# Comparing antibody variants against a DUF6950 protein

The target is a DUF6950 domain-containing protein from Sphingomonadaceae.

Target sequence (residues named without a prefix): MNLLERVERTQKSIDEFFGQPFKWGEADCGILAGRHLENMGFETRLAEARRYSTELGAKRAMTALGCASMEDFIDAYGFQRIPPAMALPGDIVGFPGGSDERPWTGLGVMIDAGEHLIGFANGEVMRGPARVCTVAWRVA

Starting antibody Fv (heavy chain H: and light chain L:, each numbered sequentially): VH: QVQLVQSGAEVKKPGASVKVSCKASGYTFADYTIHWVRQAPGQGLEWMGYIDARYELVKYNEKFKGKATMTSDTSASTAYMELSSLRSDDTAVYYCARIESNDRPTLAYWGQGTTVTVSS VL: DIVMTQSPSTLSASVGDRVTITCKASQSITKKLAWYQQKPGKAPKLLISDATTLQSGVPSRFSGSGSGTEFTLTISSLQPDDFATYFCQQYHDNPLTFGQGTKLEIK

Predicted complex (target, then binder):
């Protein structure tokens, strides 16, 4: 997949999610990541995992897939972890989420020339700076 | 036996351009990024950016946007860096370097360096 | 940009000494730190990746430690061949940034 095709498929994910309010099982960071991977041409277990409507239900769905974390969820596809400095448009990125007491990794998609991401912040999908990312995965 | 061989030293007048080449051998050129690093006389190392030949994507350090243009020719296994509108403070040794791997993008293999001297 | 600050700027030591060079990042870079050795007129040579992983062919007297914001390079028993300038570099965030260097002088 060349850079032009990566950008085009990433635009589908932007169009699908940008500005969409957060809702467990419909528009959350696991759904964003899973749908983006499908837009990139990868098969996912998204349909199998989407049968939830609460945070607890989402956690149960991840456990049923054998994943202890959002990182495990993406790792399970076999994508190579890379530093955020090396991420391309269409790569999955991780950034700090949750609270100080219960931190967890939010998932997003790298966009533009790797300068920005889309991800959930303040209850909706927003554009944010790439510098907030702590990890990335090469989607290829 | 990864090897990076750079073009020879250049002496230029202010306002000119220079294009430095970096020919790679011993590996598949598109599999690894090529980074450019400069070192002014008596100074430390400064990262300029990288090119990913597989995706034809360049990331620049903002300091060098508009000054440097990075390109590559995969069929020739060669990376290029062009410096435009040269000034005396562009006088430096310019290195190309290949990363160890995508998950560990440390600069494992270095070219010999190309000295660019800009004098009036 | 993440600023990498090395100390000391210059270090004088004798053969056989234990030498420690420090590198401080202005924000956490996890373990995404490399160390390089550079001799006059030559390209830098990679010594250590991911703060602690020694490159193939690098003598075992070199070691690295640290994570987050503070990192060290240690030479356990200094040899004459170790006279050089040493640089740290972070590769967590763009732009990639180097420390200013530490010149190691051997008497």
């Amino acid at each position: 997949m060349n850079l032009l095709e990566r950008v085009e498929r990433t635009q589908k994910s932007i169009d699908e999610f940008f500005g969409q309010p957060f809702k467990w099982g419909e528009a959350d960071c696991g759904i964003l990541a899973g749908r983006h991977l499908e837009n990139m041409g990868f098969e996912t277990r998204l349909a199998e995992a989407r049968r939830y409507s609460t945070e607890l239900g989402a956690k149960r769905a991840m456990t049923a897939l054998g994943c202890a974390s959002m990182e495990d969820f993406i790792d399970a596809y076999g994508f190579q972890r890379i530093p955020p400095a090396m991420a391309l448009p269409g790569d999955i990125v991780g950034f700090p989420g949750g609270s100080d007491e219960r931190p967890w990794t939010g998932l997003g998609v790298m966009i533009d020339a790797g300068e920005h991401l889309i991800g959930f912040a303040n209850g909706e999908v927003m554009r944010g700076p790439a510098r907030v990312c702590t990890v990335a995965w090469r989607v290829a | 036996q990864v090897q990076l061989v750079q073009s020879g030293a250049e002496v230029k007048k202010p306002g000119a351009s220079v294009k430095v080449s970096c020919k790679a051998s011993g590996y598949t050129f598109a599999d690894y990024t090529i980074h450019w690093v400069r070192q002014a006389p008596g100074q430390g190392l400064e990262w300029m950016g990288y090119i990913d030949a597989r995706y034809e994507l360049v990331k620049y350090n903002e300091k060098f946007k508009g000054k440097a243009t990075m390109t590559s020719d995969t069929s020739a296994s060669t990376a290029y860096m062009e410096l435009s509108s040269l000034r005396s403070d562009d006088t430096a040794v310019y290195y190309c370097a290949r990363i160890e791997s995508n998950d560990r993008p440390t600069l494992a293999y270095w070219g010999q360096g190309t000295t660019v001297t800009v004098s009036s | 940009d993440i600023v990498m600050t090395q100390s000391p700027s210059t270090l004088s030591a004798s053969v056989g000494d234990r030498v420690t060079i420090t590198c401080k990042a202005s924000q956490s870079i996890t373990k995404k730190l490399a160390w390089y050795q550079q001799k006059p007129g030559k390209a830098p040579k990679l010594l250590i990746s991911d703060a602690t992983t020694l490159q193939s062919g690098v003598p075992s007297r070199f070691s690295g430690s640290g994570s987050g914001t503070e990192f060290t390079l240690t030479i356990s028993s200094l040899q004459p061949d170790d006279f050089a300038t040493y640089f740290c570099q972070q590769y967590h965030d763009n732009p990639l940034t180097f420390g200013q260097g530490t010149k190691l002088e051997i008497k």

Every structure and binding outcome here is predicted by computation, and none has been measured.

## 1. H:Y55P

H:Tyr55, in CDR-H2, rests against the target's Arg6 and Leu88. Replacing it with proline is predicted to be damaging, and no reliable binding mode emerges. Proline removes the aromatic ring and restricts the backbone, either of which could be responsible. The starting design remains the parent sequence, on which the next variant is built.

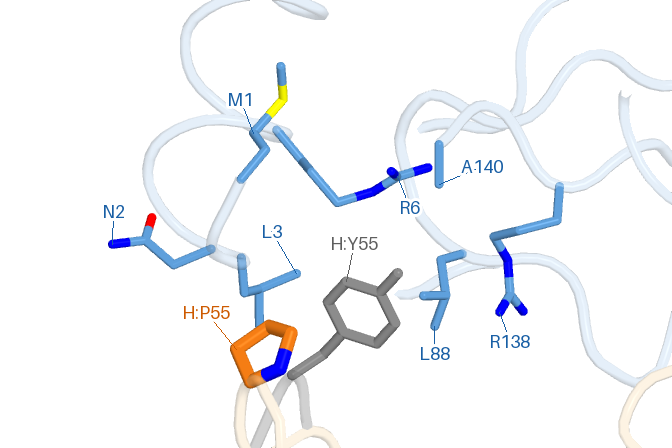
H:Y55P is overlaid on the parent's pose, with the old side chain gray, the new one orange, and target residues including Leu3, Arg6 and Leu88 blue. In every panel, a dashed line is a polar contact in that particular model; a bond that most other predictions lack is treated as absent in the text.

## 2. H:E56W

The neighboring H:Glu56 only grazes Leu3. With tryptophan here, the variant underperforms in silico and cannot be placed reliably on the target. So faint an original contact does not explain the result.

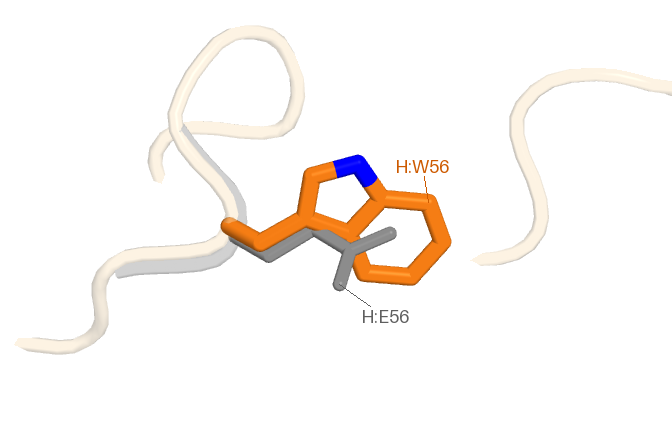
H:E56W is overlaid on the parent's pose, with no target residue near enough to draw.

## 3. H:D103I

In CDR-H3, H:Asp103 lies against Gln80. Isoleucine is predicted to diminish binding, leaving the complex uncertain. A branched hydrocarbon may be a poorer partner than aspartate for the polar glutamine.

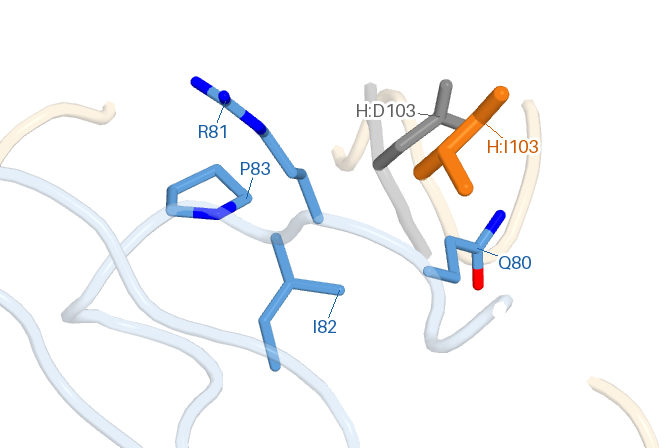
H:D103I is superimposed on the parent's pose beside Gln80, Arg81, Ile82 and Pro83.

## 4. H:P105L

H:Pro105, also in CDR-H3, nestles against Pro83 and Met86. The leucine variant is a poorer predicted binder, with no dependable orientation. Since leucine is also nonpolar, proline's compact shape or its hold on the loop may be what matters.

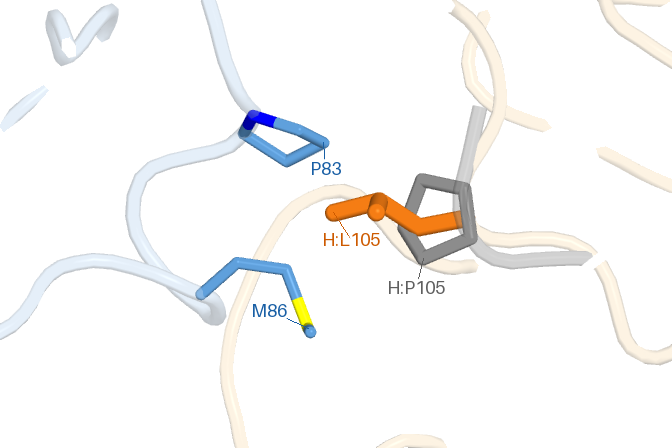
H:P105L appears in the parent's pose with Pro83 and Met86.

## 5. H:P105M

Methionine offers a flexible, unbranched alternative at the same contact with Pro83 and Met86. This variant is predicted to bind worse than the parent sequence, and its contacts are unresolved. Flexibility apparently does not substitute for the proline ring.

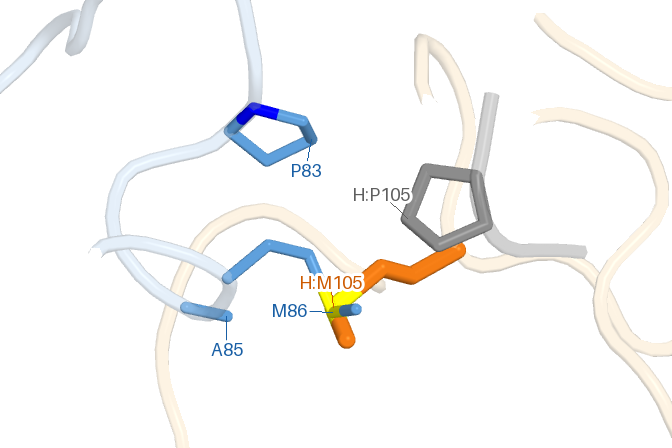
H:P105M is overlaid on the parent's pose near Pro83, Ala85 and Met86.

## 6. L:N94P

L:Asn94, in CDR-L3, touches Ala85 and hydrogen-bonds to its backbone. The mutation to proline is predicted to be damaging. No convincing complex forms, plausibly because proline cannot donate a hydrogen bond and may also reshape the loop.

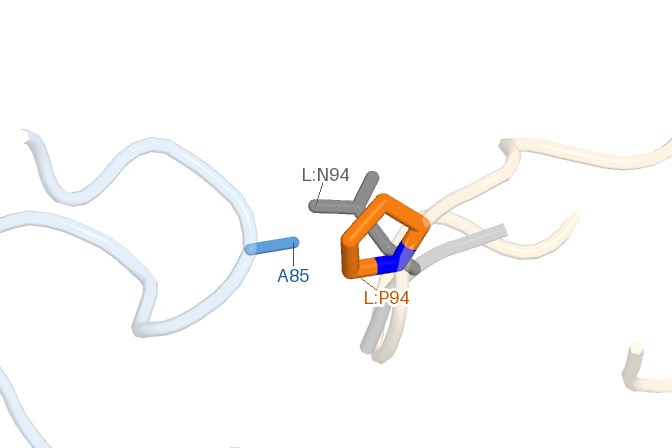
L:N94P is shown beside Ala85.

## 7. H:N102L

H:Asn102, in CDR-H3, lightly brushes Gln80, Ile82, Pro83, Met86 and Arg138. Leucine, similar in size but nonpolar, underperforms in silico and leaves the antibody's placement in doubt. With Gln80 and Arg138 nearby, this position may prefer a polar group.

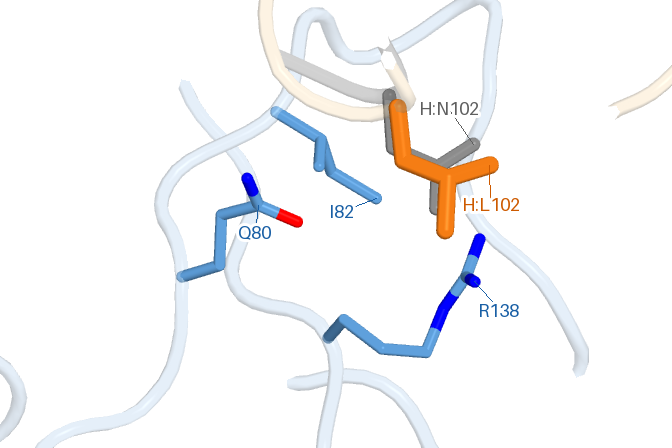
H:N102L is set in the parent's pose among Gln80, Ile82 and Arg138.

## 8. H:Y55I

Isoleucine replaces the H:Tyr55 side chain that meets Arg6 and Leu88. The result is a poorer predicted binder without a well-defined interface. Hydrophobic character alone seems insufficient, perhaps because isoleucine lacks tyrosine's reach and flat face.

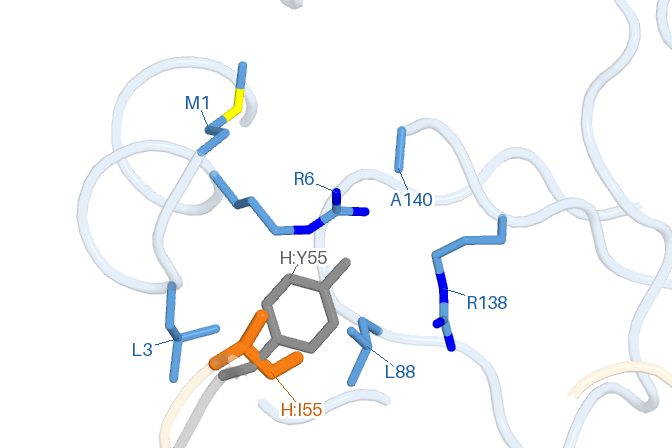
H:Y55I is superimposed on the parent's pose near Leu3, Arg6 and Leu88.

## 9. H:Y50F

H:Tyr50, in CDR-H2, leans on Met86, and phenylalanine removes only its hydroxyl. Even this is predicted to diminish binding, with no trustworthy arrangement of the partners. The hydroxyl has no identified hydrogen bond to the target, so the contacts leave the loss unexplained.

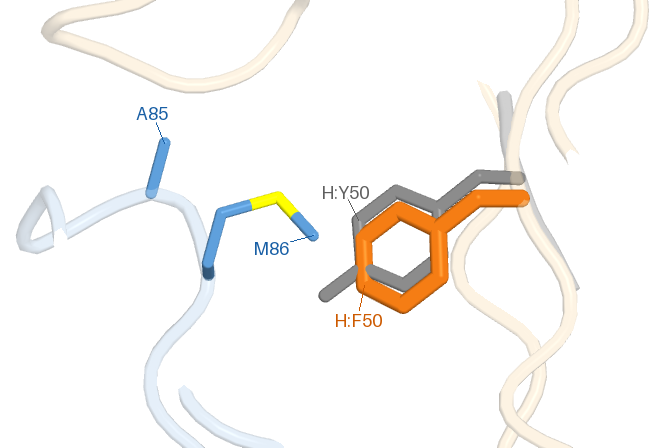
H:Y50F is shown with Ala85 and Met86.

## 10. H:P105F

An aromatic side chain takes the place of H:Pro105, which sits against Pro83 and Met86. This variant underperforms in silico, yielding no credible binding geometry. Like leucine and methionine, phenylalanine adds bulk and frees the backbone, which may disturb the loop's fit.

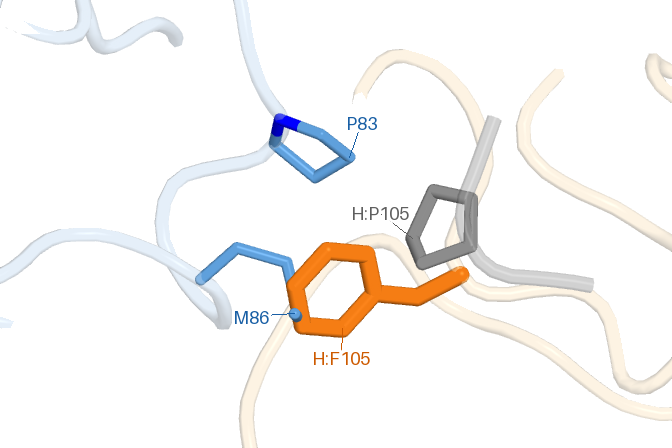
H:P105F is overlaid on the parent's pose beside Pro83 and Met86.

## 11. H:K59T

From CDR-H2, H:Lys59 hydrogen-bonds to the backbone of Ala87. The threonine variant is predicted to bind worse, and its position on the target is uncertain. Threonine is probably too short to span the same gap, and it also lacks lysine's charge.

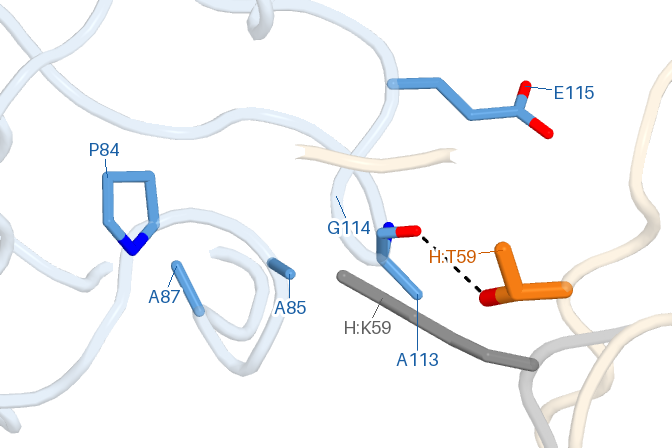
H:K59T is shown with nearby target residues, including Ala87, Ala113 and Glu115.

## 12. H:Y55R

Long, positively charged arginine replaces H:Tyr55, whose partners are Arg6 and Leu88. The mutation is predicted to be damaging, and the interface cannot be modelled with confidence. Repulsion from Arg6 may contribute, though the missing aromatic ring is what this variant shares with the proline and isoleucine versions.

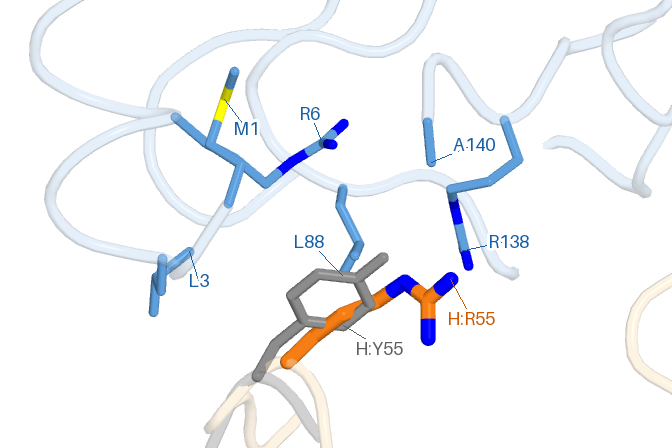
H:Y55R appears in the parent's pose near Leu3, Arg6, Leu88 and Arg138.

## 13. L:T30V

L:Thr30, in CDR-L1, has no consistent contact with the target, and valine exchanges its hydroxyl for a methyl group. In silico, the variant outperforms the parent sequence, which is still the starting design.

L:Val30 just brushes Thr134. Elsewhere, H:Lys59 gains a hydrogen bond to the backbone of Ala113, while H:Thr33 loses its contact with Met86. The antibody may sit a little differently, since the faint local contact hardly explains the gain by itself. This variant becomes the parent sequence.

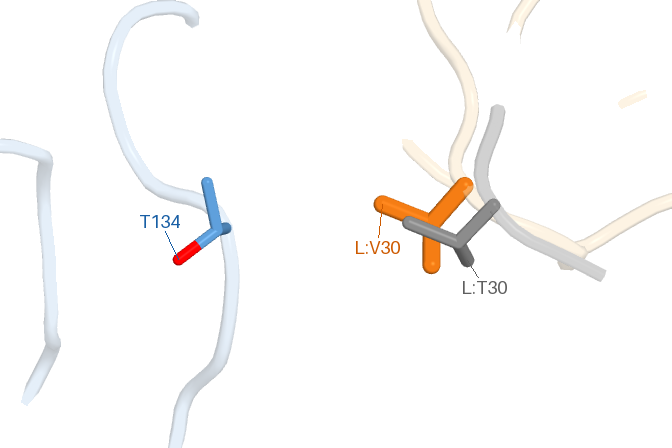
L:T30V is shown beside Thr134.

## 14. H:N102E

In this parent sequence, H:Asn102 skims Gln80, Ile82 and Pro83. Glutamate lengthens the side chain and adds a negative charge. The mutation is predicted to be advantageous.

H:Glu102 forms a salt bridge with Arg138, the likely source of the gain. This fits the earlier result with leucine, which offers the arginine neither a charge nor a hydrogen bond. H:N102E joins L:T30V in the parent sequence.

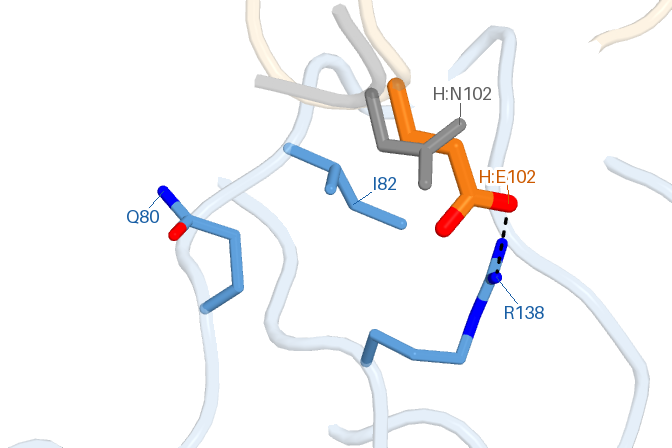
H:N102E is shown with Gln80, Ile82 and Arg138.

## 15. L:K32Y

L:Lys32, in CDR-L1, lies against Pro83. Tyrosine trades its flexible, charged side chain for a ring bearing a hydroxyl. This is predicted to boost binding greatly.

L:Tyr32 covers Pro83, Pro84 and Thr134 and hydrogen-bonds to the Thr134 backbone. L:Val30 now settles onto Thr134 too, and L:His92 gains a contact with Arg131. Aromatic rings pair well with prolines, so tyrosine probably helps by matching this surface while adding a polar anchor. The mutation is carried into the parent sequence.

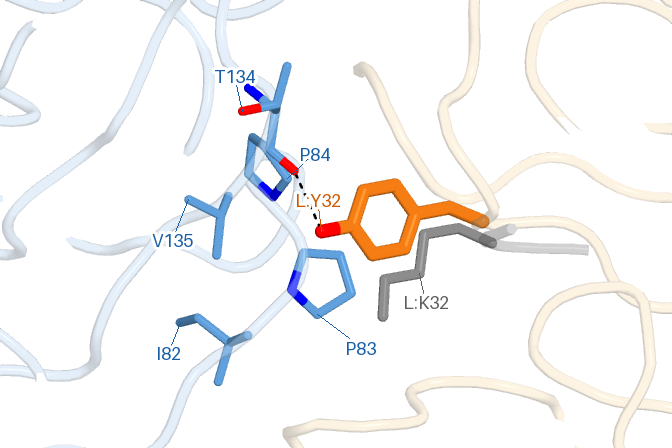
L:K32Y is shown among Ile82, Pro83, Pro84, Thr134 and Val135.

## 16. H:P105I

H:Pro105 still contacts Pro83 and Met86, and isoleucine introduces a branch close to the backbone. The variant is predicted to bind worse than the parent sequence.

H:Ile105 keeps the Met86 contact but loses Pro83, and the salt bridge between H:Glu102 and Arg138 disappears. This suggests that proline helps position the rest of CDR-H3, which would also fit the leucine, methionine and phenylalanine results. Proline is retained.

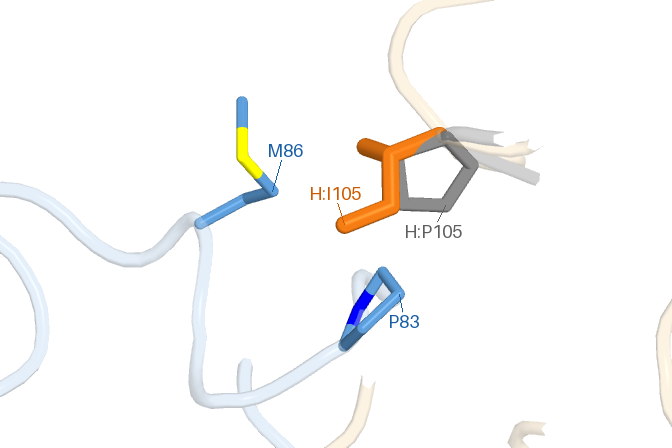
H:P105I is shown beside Pro83 and Met86.

## What the predictions favor

The best design overall is H:N102E/L:T30V/L:K32Y, a far better predicted binder than the starting antibody, with a confidently modelled interface.

Final Fv sequence: VH: QVQLVQSGAEVKKPGASVKVSCKASGYTFADYTIHWVRQAPGQGLEWMGYIDARYELVKYNEKFKGKATMTSDTSASTAYMELSSLRSDDTAVYYCARIESEDRPTLAYWGQGTTVTVSS VL: DIVMTQSPSTLSASVGDRVTITCKASQSIVKYLAWYQQKPGKAPKLLISDATTLQSGVPSRFSGSGSGTEFTLTISSLQPDDFATYFCQQYHDNPLTFGQGTKLEIK

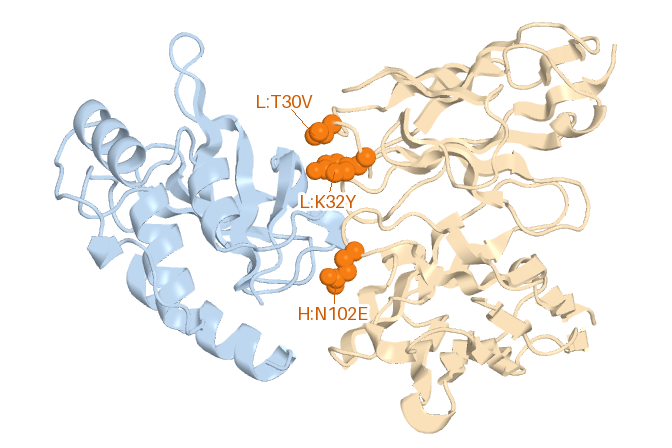
The whole final complex shows the target in pale blue and the antibody in pale orange, with the H:N102E/L:T30V/L:K32Y side chains as orange spheres.

The predicted interface centers on the target's stretch from Pro83 to Met86. Here the predictions favor an aromatic L:Tyr32 over the two prolines, a compact H:Pro105 against Pro83 and Met86, and H:Tyr50, with its hydroxyl, on Met86. Hydrogen bonds to the target's backbone accompany this packing: L:Tyr32 reaches Thr134, L:His92 reaches Ala85 and Cys133, and L:Asn94 reaches Ala85 and Gly114.

Around that center, they favor complementary charges, with acidic H:Glu102 facing Arg138 and long, basic H:Lys59 reaching Glu115 and the Ala113 backbone. They also prefer aromatic H:Tyr55 against Leu3, Arg6 and Leu88, polar H:Asp103 beside Gln80, and small, nonpolar L:Val30 on Thr134.

The predictions argue against larger hydrophobic replacements for H:Pro105, aliphatic side chains at H:102 or H:103, tryptophan at H:56, a short side chain at H:59, proline at L:94, and removing the aromatic ring at H:55.